The target was a putative Se/S carrier protein-like domain-containing protein from the Terrabacteria group, possibly just one domain of it: MREKTLKLIITFHTTAAAMAMEKICALRGLPGRLGPVPRSVTSDCGIAWWADPEERFLFETGEDFPEFEGIYEVLSYNS

The starting design was a 67-residue minibinder: MNLENLSDKEFEEIIKFFEEKAKEFGLSEDFESWLEQAKAILKDKGKSHEEKKLWVRMMSNALEEEL

In silico complex, binder last:
Amino acid sequence: MREKTLKLIITFHTTAAAMAMEKICALRGLPGRLGPVPRSVTSDCGIAWWADPEERFLFETGEDFPEFEGIYEVLSYNS
Amino acid sequence: MNLENLSDKEFEEIIKFFEEKAKEFGLSEDFESWLEQAKAILKDKGKSHEEKKLWVRMMSNALEEEL
């Protein structure tokens, strides 16, 4: 059964920043993945880092991330 | 599939696949909006091959979440 769950969405000003985020998270073993920004969120480049809300502290307390445009929690589908 | 060297024709075939799945399963309004964005990116000669591959990967992941 498919149902919506709350997701953490981090947006970026540019595609380059989003791609840098992916490389940084892969290098550091941080959770999440790139995905398109849901319609409920406005973003400059349309690409976001998707993670779980429980993981928010990892992205708010870390250093040397690309500049985030915004951080949101949105309802989205679960697999 | 190795996404490193996809041709414009291969990108078009991938979009058609996503369109067929969206029609077949009645995917979400978010998915349909993302598909239109992906189509625009893949047709834009000013976008790098890397950005086009990223959109294909993101759309594949989104499809799996919807199915």

The site ran along a target strand, R33 to P36, and into the loop formed by V37, P38 and R39. Nearby lay the target's I47 and W50, a helix bearing T15, M19 and E22, and both chain ends (R2 and Y77 to S79). The binder met this surface mainly with its helices 2 and 3. All structures and outcomes here were predicted by computer, and none was measured. Each mutation was made on the working design, meaning the best one so far.

## Trial 1: W34->F

W34, on binder helix 2, lay against target P36, V37, P38 and W50 and hydrogen bonded to the V37 backbone. With phenylalanine there, the design ranked far worse. The smaller ring still reached the prolines and W50 but lost V37, and binder E29 and D30 lost their polar links to target R39. Phenylalanine has no indole NH to donate, which probably explained part of the damage.

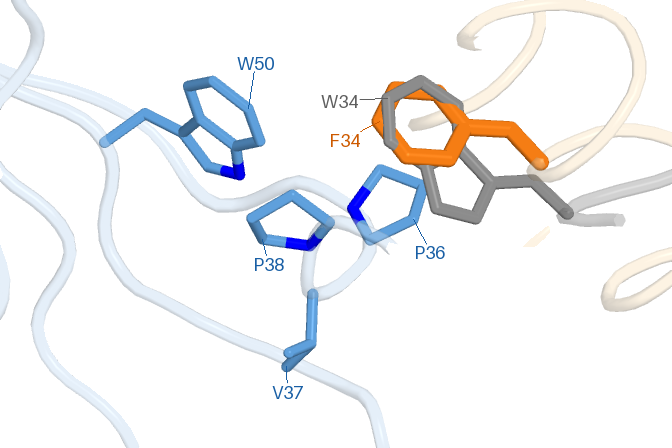
W34->F, with the old side chain in gray, the new one in orange, and target P36, V37, P38 and W50 in blue. The close-ups each come from a single predicted structure, whose polar contacts are dashed; the description keeps to bonds found in a majority of the models.

## Trial 2: L54->R

On binder helix 3, L54 rested against target M19 and L34. Arginine made the modelled interaction much weaker. The variant could not be placed reliably on the target, so there were no new contacts to interpret. A long, charged side chain was presumably a poor match for this hydrophobic patch.

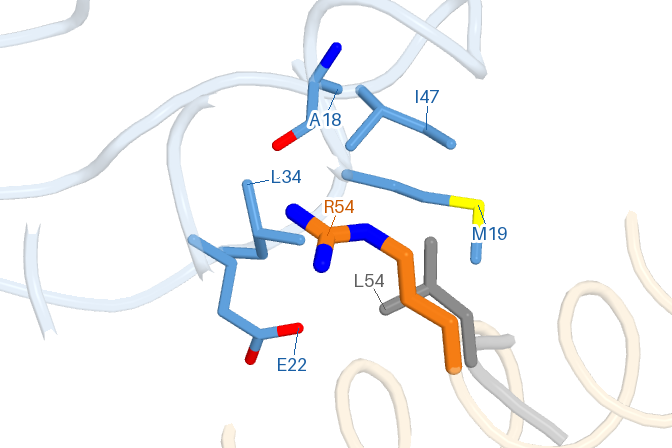
L54->R, overlaid on the earlier design's pose, with target A18, M19, E22, L34 and I47.

## Trial 3: W34->T

A small, branched residue replaced the binder tryptophan that covered target P36 to P38 and W50. The design ranked worse. T34 reached only P36, and binder D30 lost its hydrogen bond to the target R39 backbone, although it gained a salt bridge to that residue. Lost coverage was the likely cost, but the contacts did not clearly explain why threonine did less harm than phenylalanine.

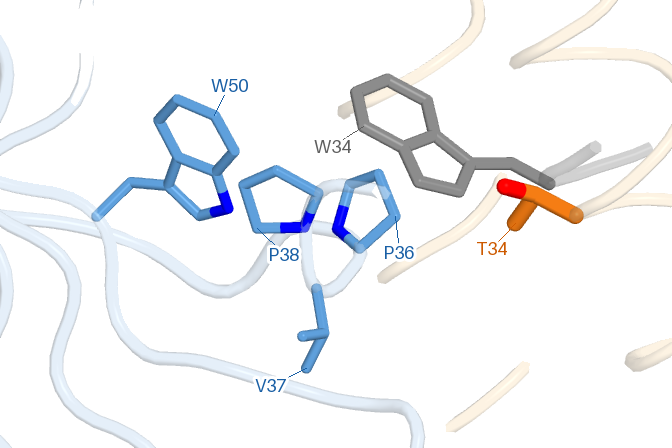
W34->T beside target P36, V37, P38 and W50.

## Trial 4: W55->R

The binder's W55, on helix 3, leaned on target P36 and I47. The arginine variant ranked far worse. R55 kept I47 and found a hydrogen bond to the target C45 backbone, but let go of P36. The new polar contact apparently could not replace a broad ring lying against proline.

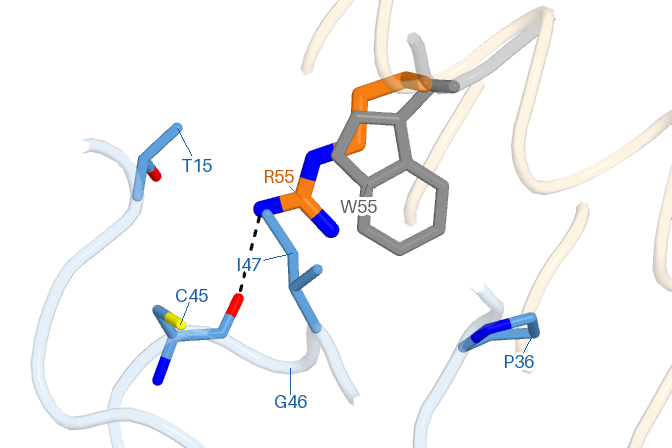
W55->R among target T15, P36, C45, G46 and I47.

## Trial 5: L54->A

This mutation trimmed the binder leucine that touched target M19 and L34 down to a methyl group. The modelled interaction got weaker. A54 still met M19 but fell short of L34, and contacts around target R39 were rearranged. The position seemed to need some bulk as well as nonpolar character.

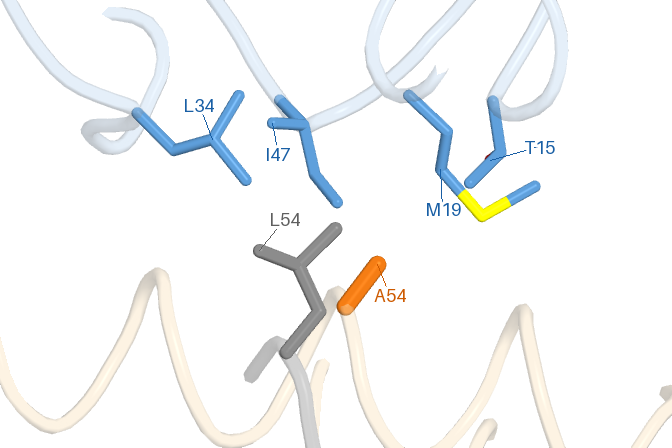
L54->A with target T15, M19, L34 and I47.

## Trial 6: E29->A

E29, at the start of binder helix 2, formed a salt bridge with target R39. Removing its charge left the ranking about the same, and the mutation was not kept. A29 only grazed R39, while neighbouring binder D30 took up a salt bridge with it, which may have covered the loss.

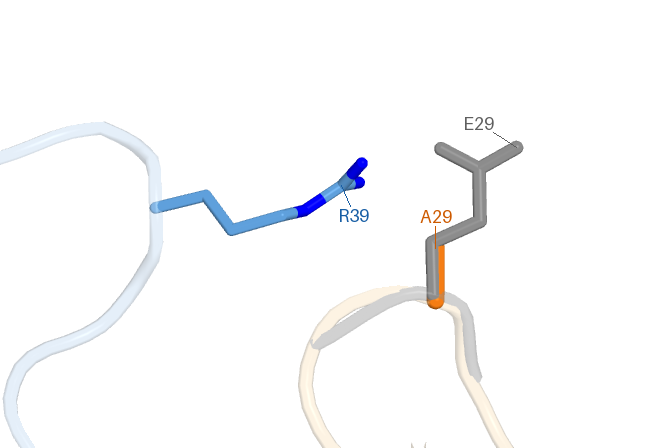
E29->A next to target R39.

## Trial 7: E51->Q

E51, on binder helix 3, sat against target T15 and hydrogen bonded to it. Its neutral counterpart ranked worse. Q51 stayed in contact with T15, but the hydrogen bond was gone. Since the side chains are nearly the same size, this suggested that the carboxylate mattered, probably as a better acceptor than the amide.

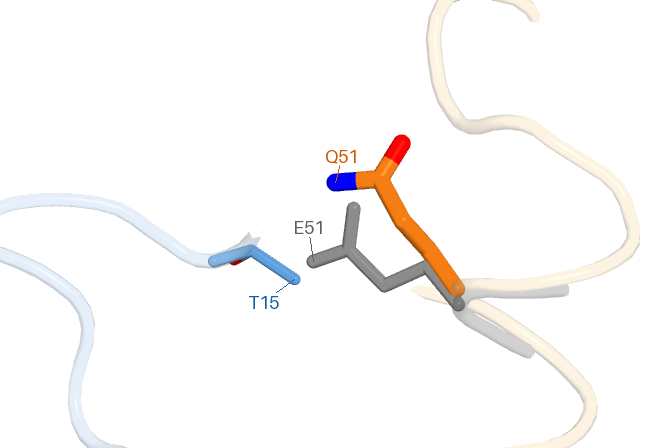
E51->Q next to target T15.

## Trial 8: N2->D

N2 lay in the binder's N-terminal loop and had no consistent contact with the target. Aspartate made no real difference to the ranking and was not carried forward. It did not engage the target either. Binder E66 lost a backbone hydrogen bond to target R2, apparently at little cost.

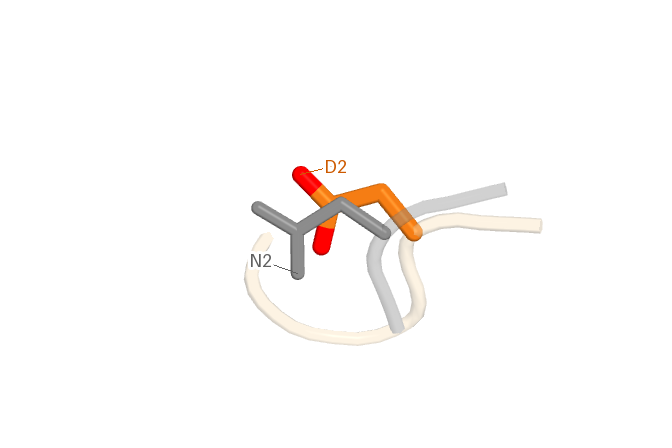
N2->D, with no target residue near enough to draw.

## Trial 9: E29->D

Here the binder glutamate paired with target R39 was shortened by one carbon. The modelled interaction was essentially unchanged, so the working design kept E29. D29 made the same salt bridge, suggesting that the flexible arginine could accommodate either length.

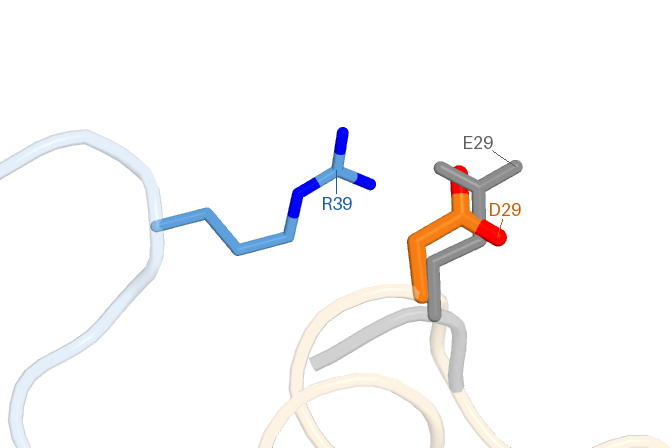
E29->D alongside target R39.

## Trial 10: M58->Y

M58, on binder helix 3, stretched across target L34, G35, P36 and I47. Tyrosine ranked far worse, and the prediction gave no dependable binding arrangement. Methionine can bend to follow a strand closely, especially over a glycine, and a rigid ring with a polar tip may simply not have fitted.

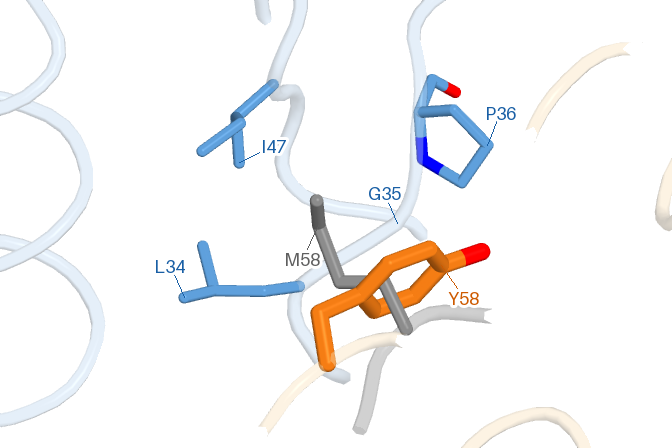
M58->Y with target L34, G35, P36 and I47.

## Trial 11: E29->L

A hydrophobic side chain took the place of the binder glutamate that bridged to target R39. The ranking held about level, and the mutation was set aside. L29 lay against R39 while binder D30 again supplied a salt bridge. With alanine, aspartate and leucine all tolerated, position 29 looked permissive, at least with an acid next door.

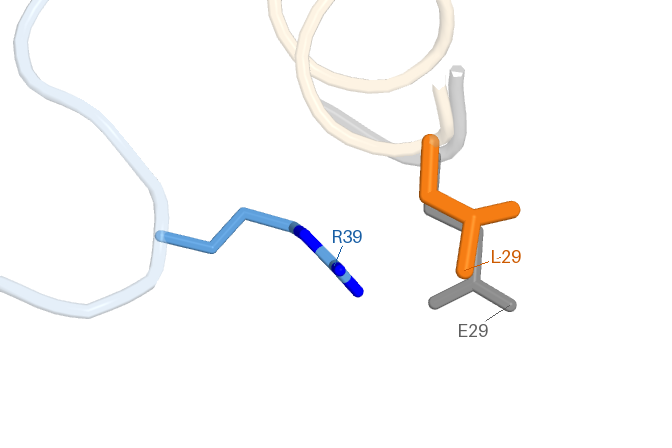
E29->L beside target R39.

## Trial 12: W55->N

The binder tryptophan over target P36 and I47 became a small amide. The modelled interaction weakened sharply. N55 made no lasting contact with the target, and adjacent binder L54 came away from target L34. Together with the arginine result, this pointed to a need for a large nonpolar surface at position 55.

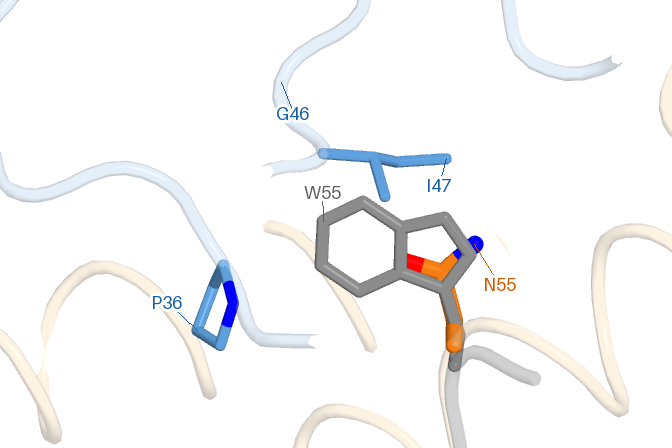
W55->N with target P36, G46 and I47.

## Trial 13: L54->P

Proline went into binder helix 3 where leucine had met target M19 and L34. This design ranked far worse. P54 touched target T15, M19 and I47 but missed L34, and binder D30 and S33 lost contacts with the target's P38 and R39 loop. Proline lacks the backbone NH that a helix relies on, so distortion may explain why it did more harm than alanine.

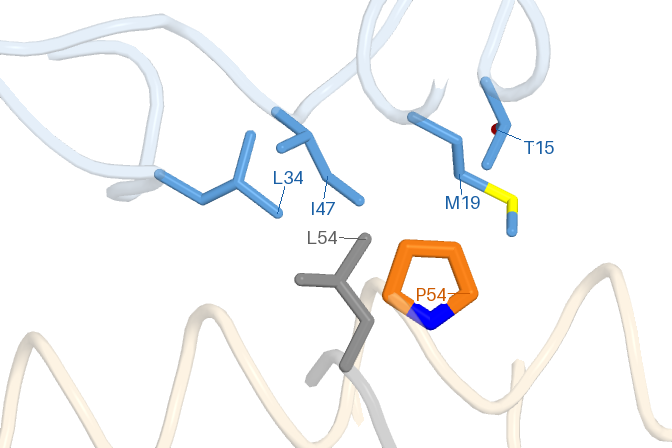
L54->P among target T15, M19, L34 and I47.

## Trial 14: E51->K

This mutation reversed the charge of the binder residue hydrogen bonded to target T15. The result was a weaker modelled interaction. K51 merely brushed T15, without the hydrogen bond, and binder W55 lost touch with target I47. Lysine's charged amine cannot accept a hydrogen bond, consistent with the idea that T15 favored an acceptor.

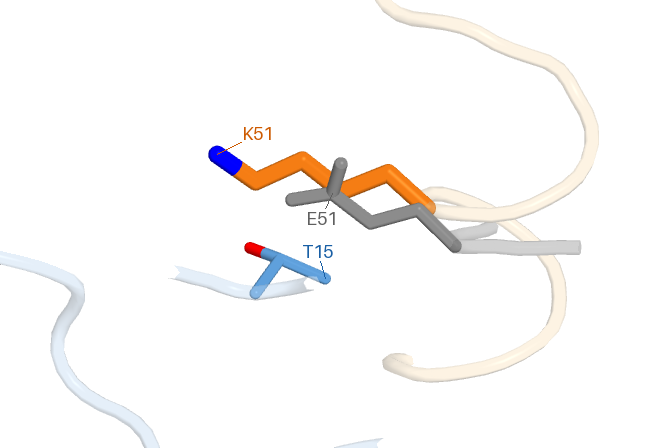
E51->K next to target T15.

## Trial 15: E65->D

Near the end of binder helix 3, E65 formed a salt bridge with target R33, touched and hydrogen bonded to target S79, and bonded through its backbone to target R2. The shorter acid ranked better, and this variant became the working design. D65 kept the R33 bridge and settled against target N78. The links to S79 and R2 disappeared, including the backbone hydrogen bond from binder E66. Aspartate may have fitted more comfortably beside the target's tail, though the contacts alone did not account for the gain.

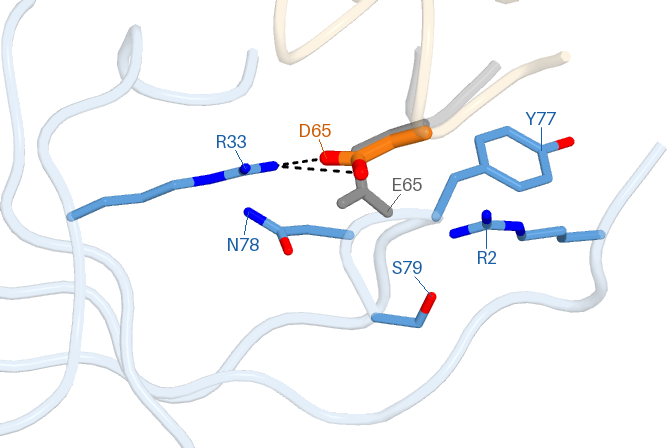
E65->D with target R2, R33, Y77, N78 and S79.

## Trial 16: K21->I

K21 belonged to binder helix 1 and made no persistent target contact. With isoleucine, the modelled interaction got much stronger, and the mutation joined D65 in the working design. I21 had no regular contact with the target either, so the effect was presumably indirect. One untested possibility is that a hydrophobic residue improved packing between the binder's own helices and steadied its binding face.

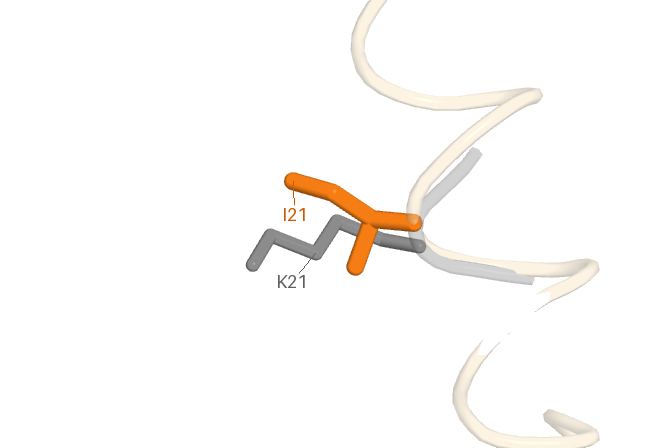
K21->I, with no target residue close enough to show.

## Trial 17: E51->V

In the working design, now carrying I21 and D65, valine replaced the glutamate that hydrogen bonded to target T15. It ranked far worse. V51 hardly reached T15, and no other contacts changed. The likely reason was that a short, nonpolar side chain offered neither the reach nor the acceptor of glutamate.

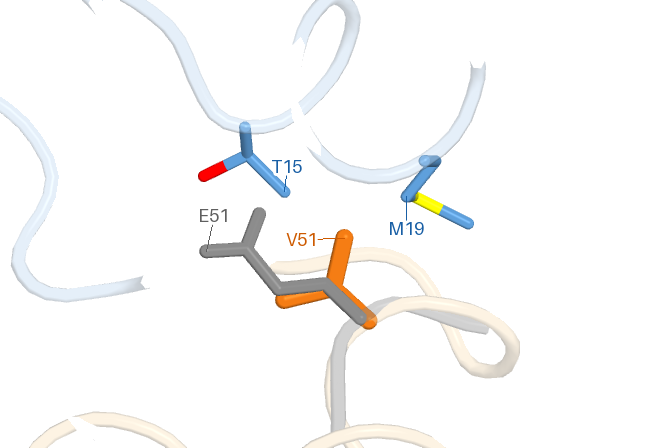
E51->V with target T15 and M19.

## Trial 18: D65->A

Binder D65 had been pairing with target R33 and resting on target N78. Alanine ranked about the same, so D65 stayed. A65 lost the salt bridge, kept N78 and regained the backbone hydrogen bond to target R2. The bridge therefore looked dispensable, and the earlier gain may have owed more to a shorter side chain or the N78 contact.

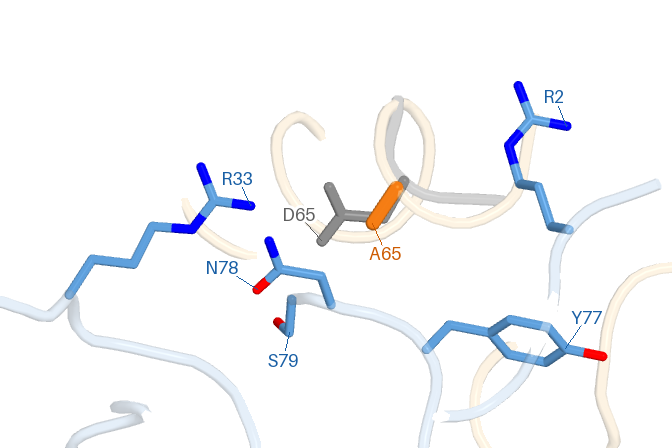
D65->A with target R2, R33, Y77, N78 and S79.

## Trial 19: E51->K

Lysine again replaced the binder's hydrogen-bonding partner for target T15, this time with I21 and D65 present. The modelled interaction became much weaker. K51 lay against T15 but made no hydrogen bond to it, a loss shared by every replacement at this position and probably the common cause. The contacts did not show why the penalty was larger than before.

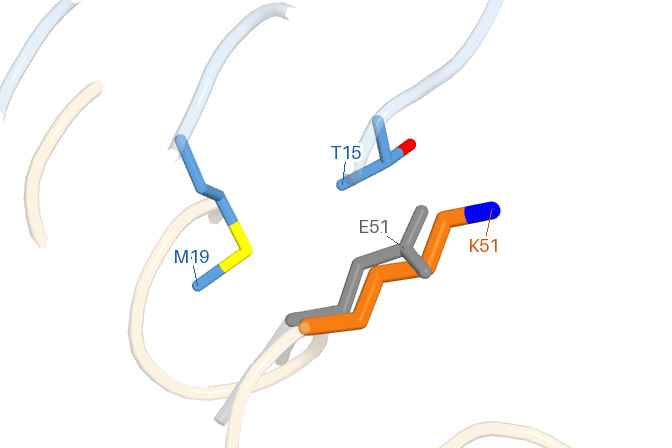
E51->K with target T15 and M19.

The best design overall carried K21->I and E65->D, ranked far better than the start, and had a confidently predicted interface: MNLENLSDKEFEEIIKFFEEIAKEFGLSEDFESWLEQAKAILKDKGKSHEEKKLWVRMMSNALEDEL

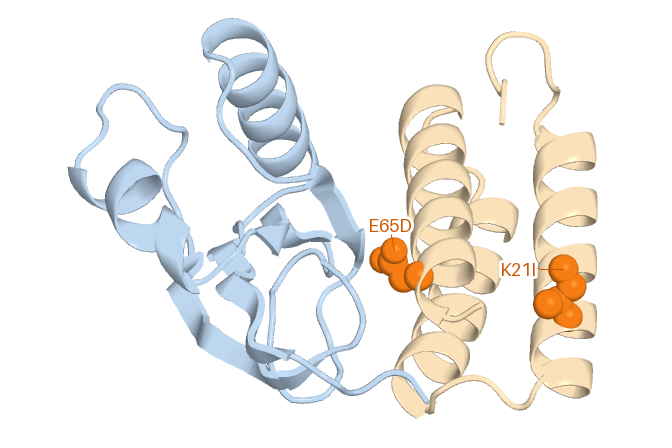
The whole final complex, with the target in pale blue, the binder in pale orange, and the side chains from K21->I and E65->D as orange spheres.

For this target, the predictions favored a hydrophobic binder face over the target's L34 to P38 stretch and neighbouring M19, I47 and W50. On the binder, that meant tryptophan at 34 for coverage and a hydrogen bond to the target backbone, leucine at 54, a large aromatic such as tryptophan at 55, and flexible methionine at 58. Beside that core, they favored glutamate at 51, hydrogen bonded to target T15.

The salt bridges tested at the edges seemed to matter less. Binder position 29 accepted every residue tried, and 65 did best with a short side chain, charged or not. Away from the interface, isoleucine was strongly preferred to lysine at 21. The changes to avoid, according to the predictions, were shrinking either interface tryptophan or L54, putting arginine in the hydrophobic core, placing proline at 54 or tyrosine at 58, and giving up the carboxylate at 51.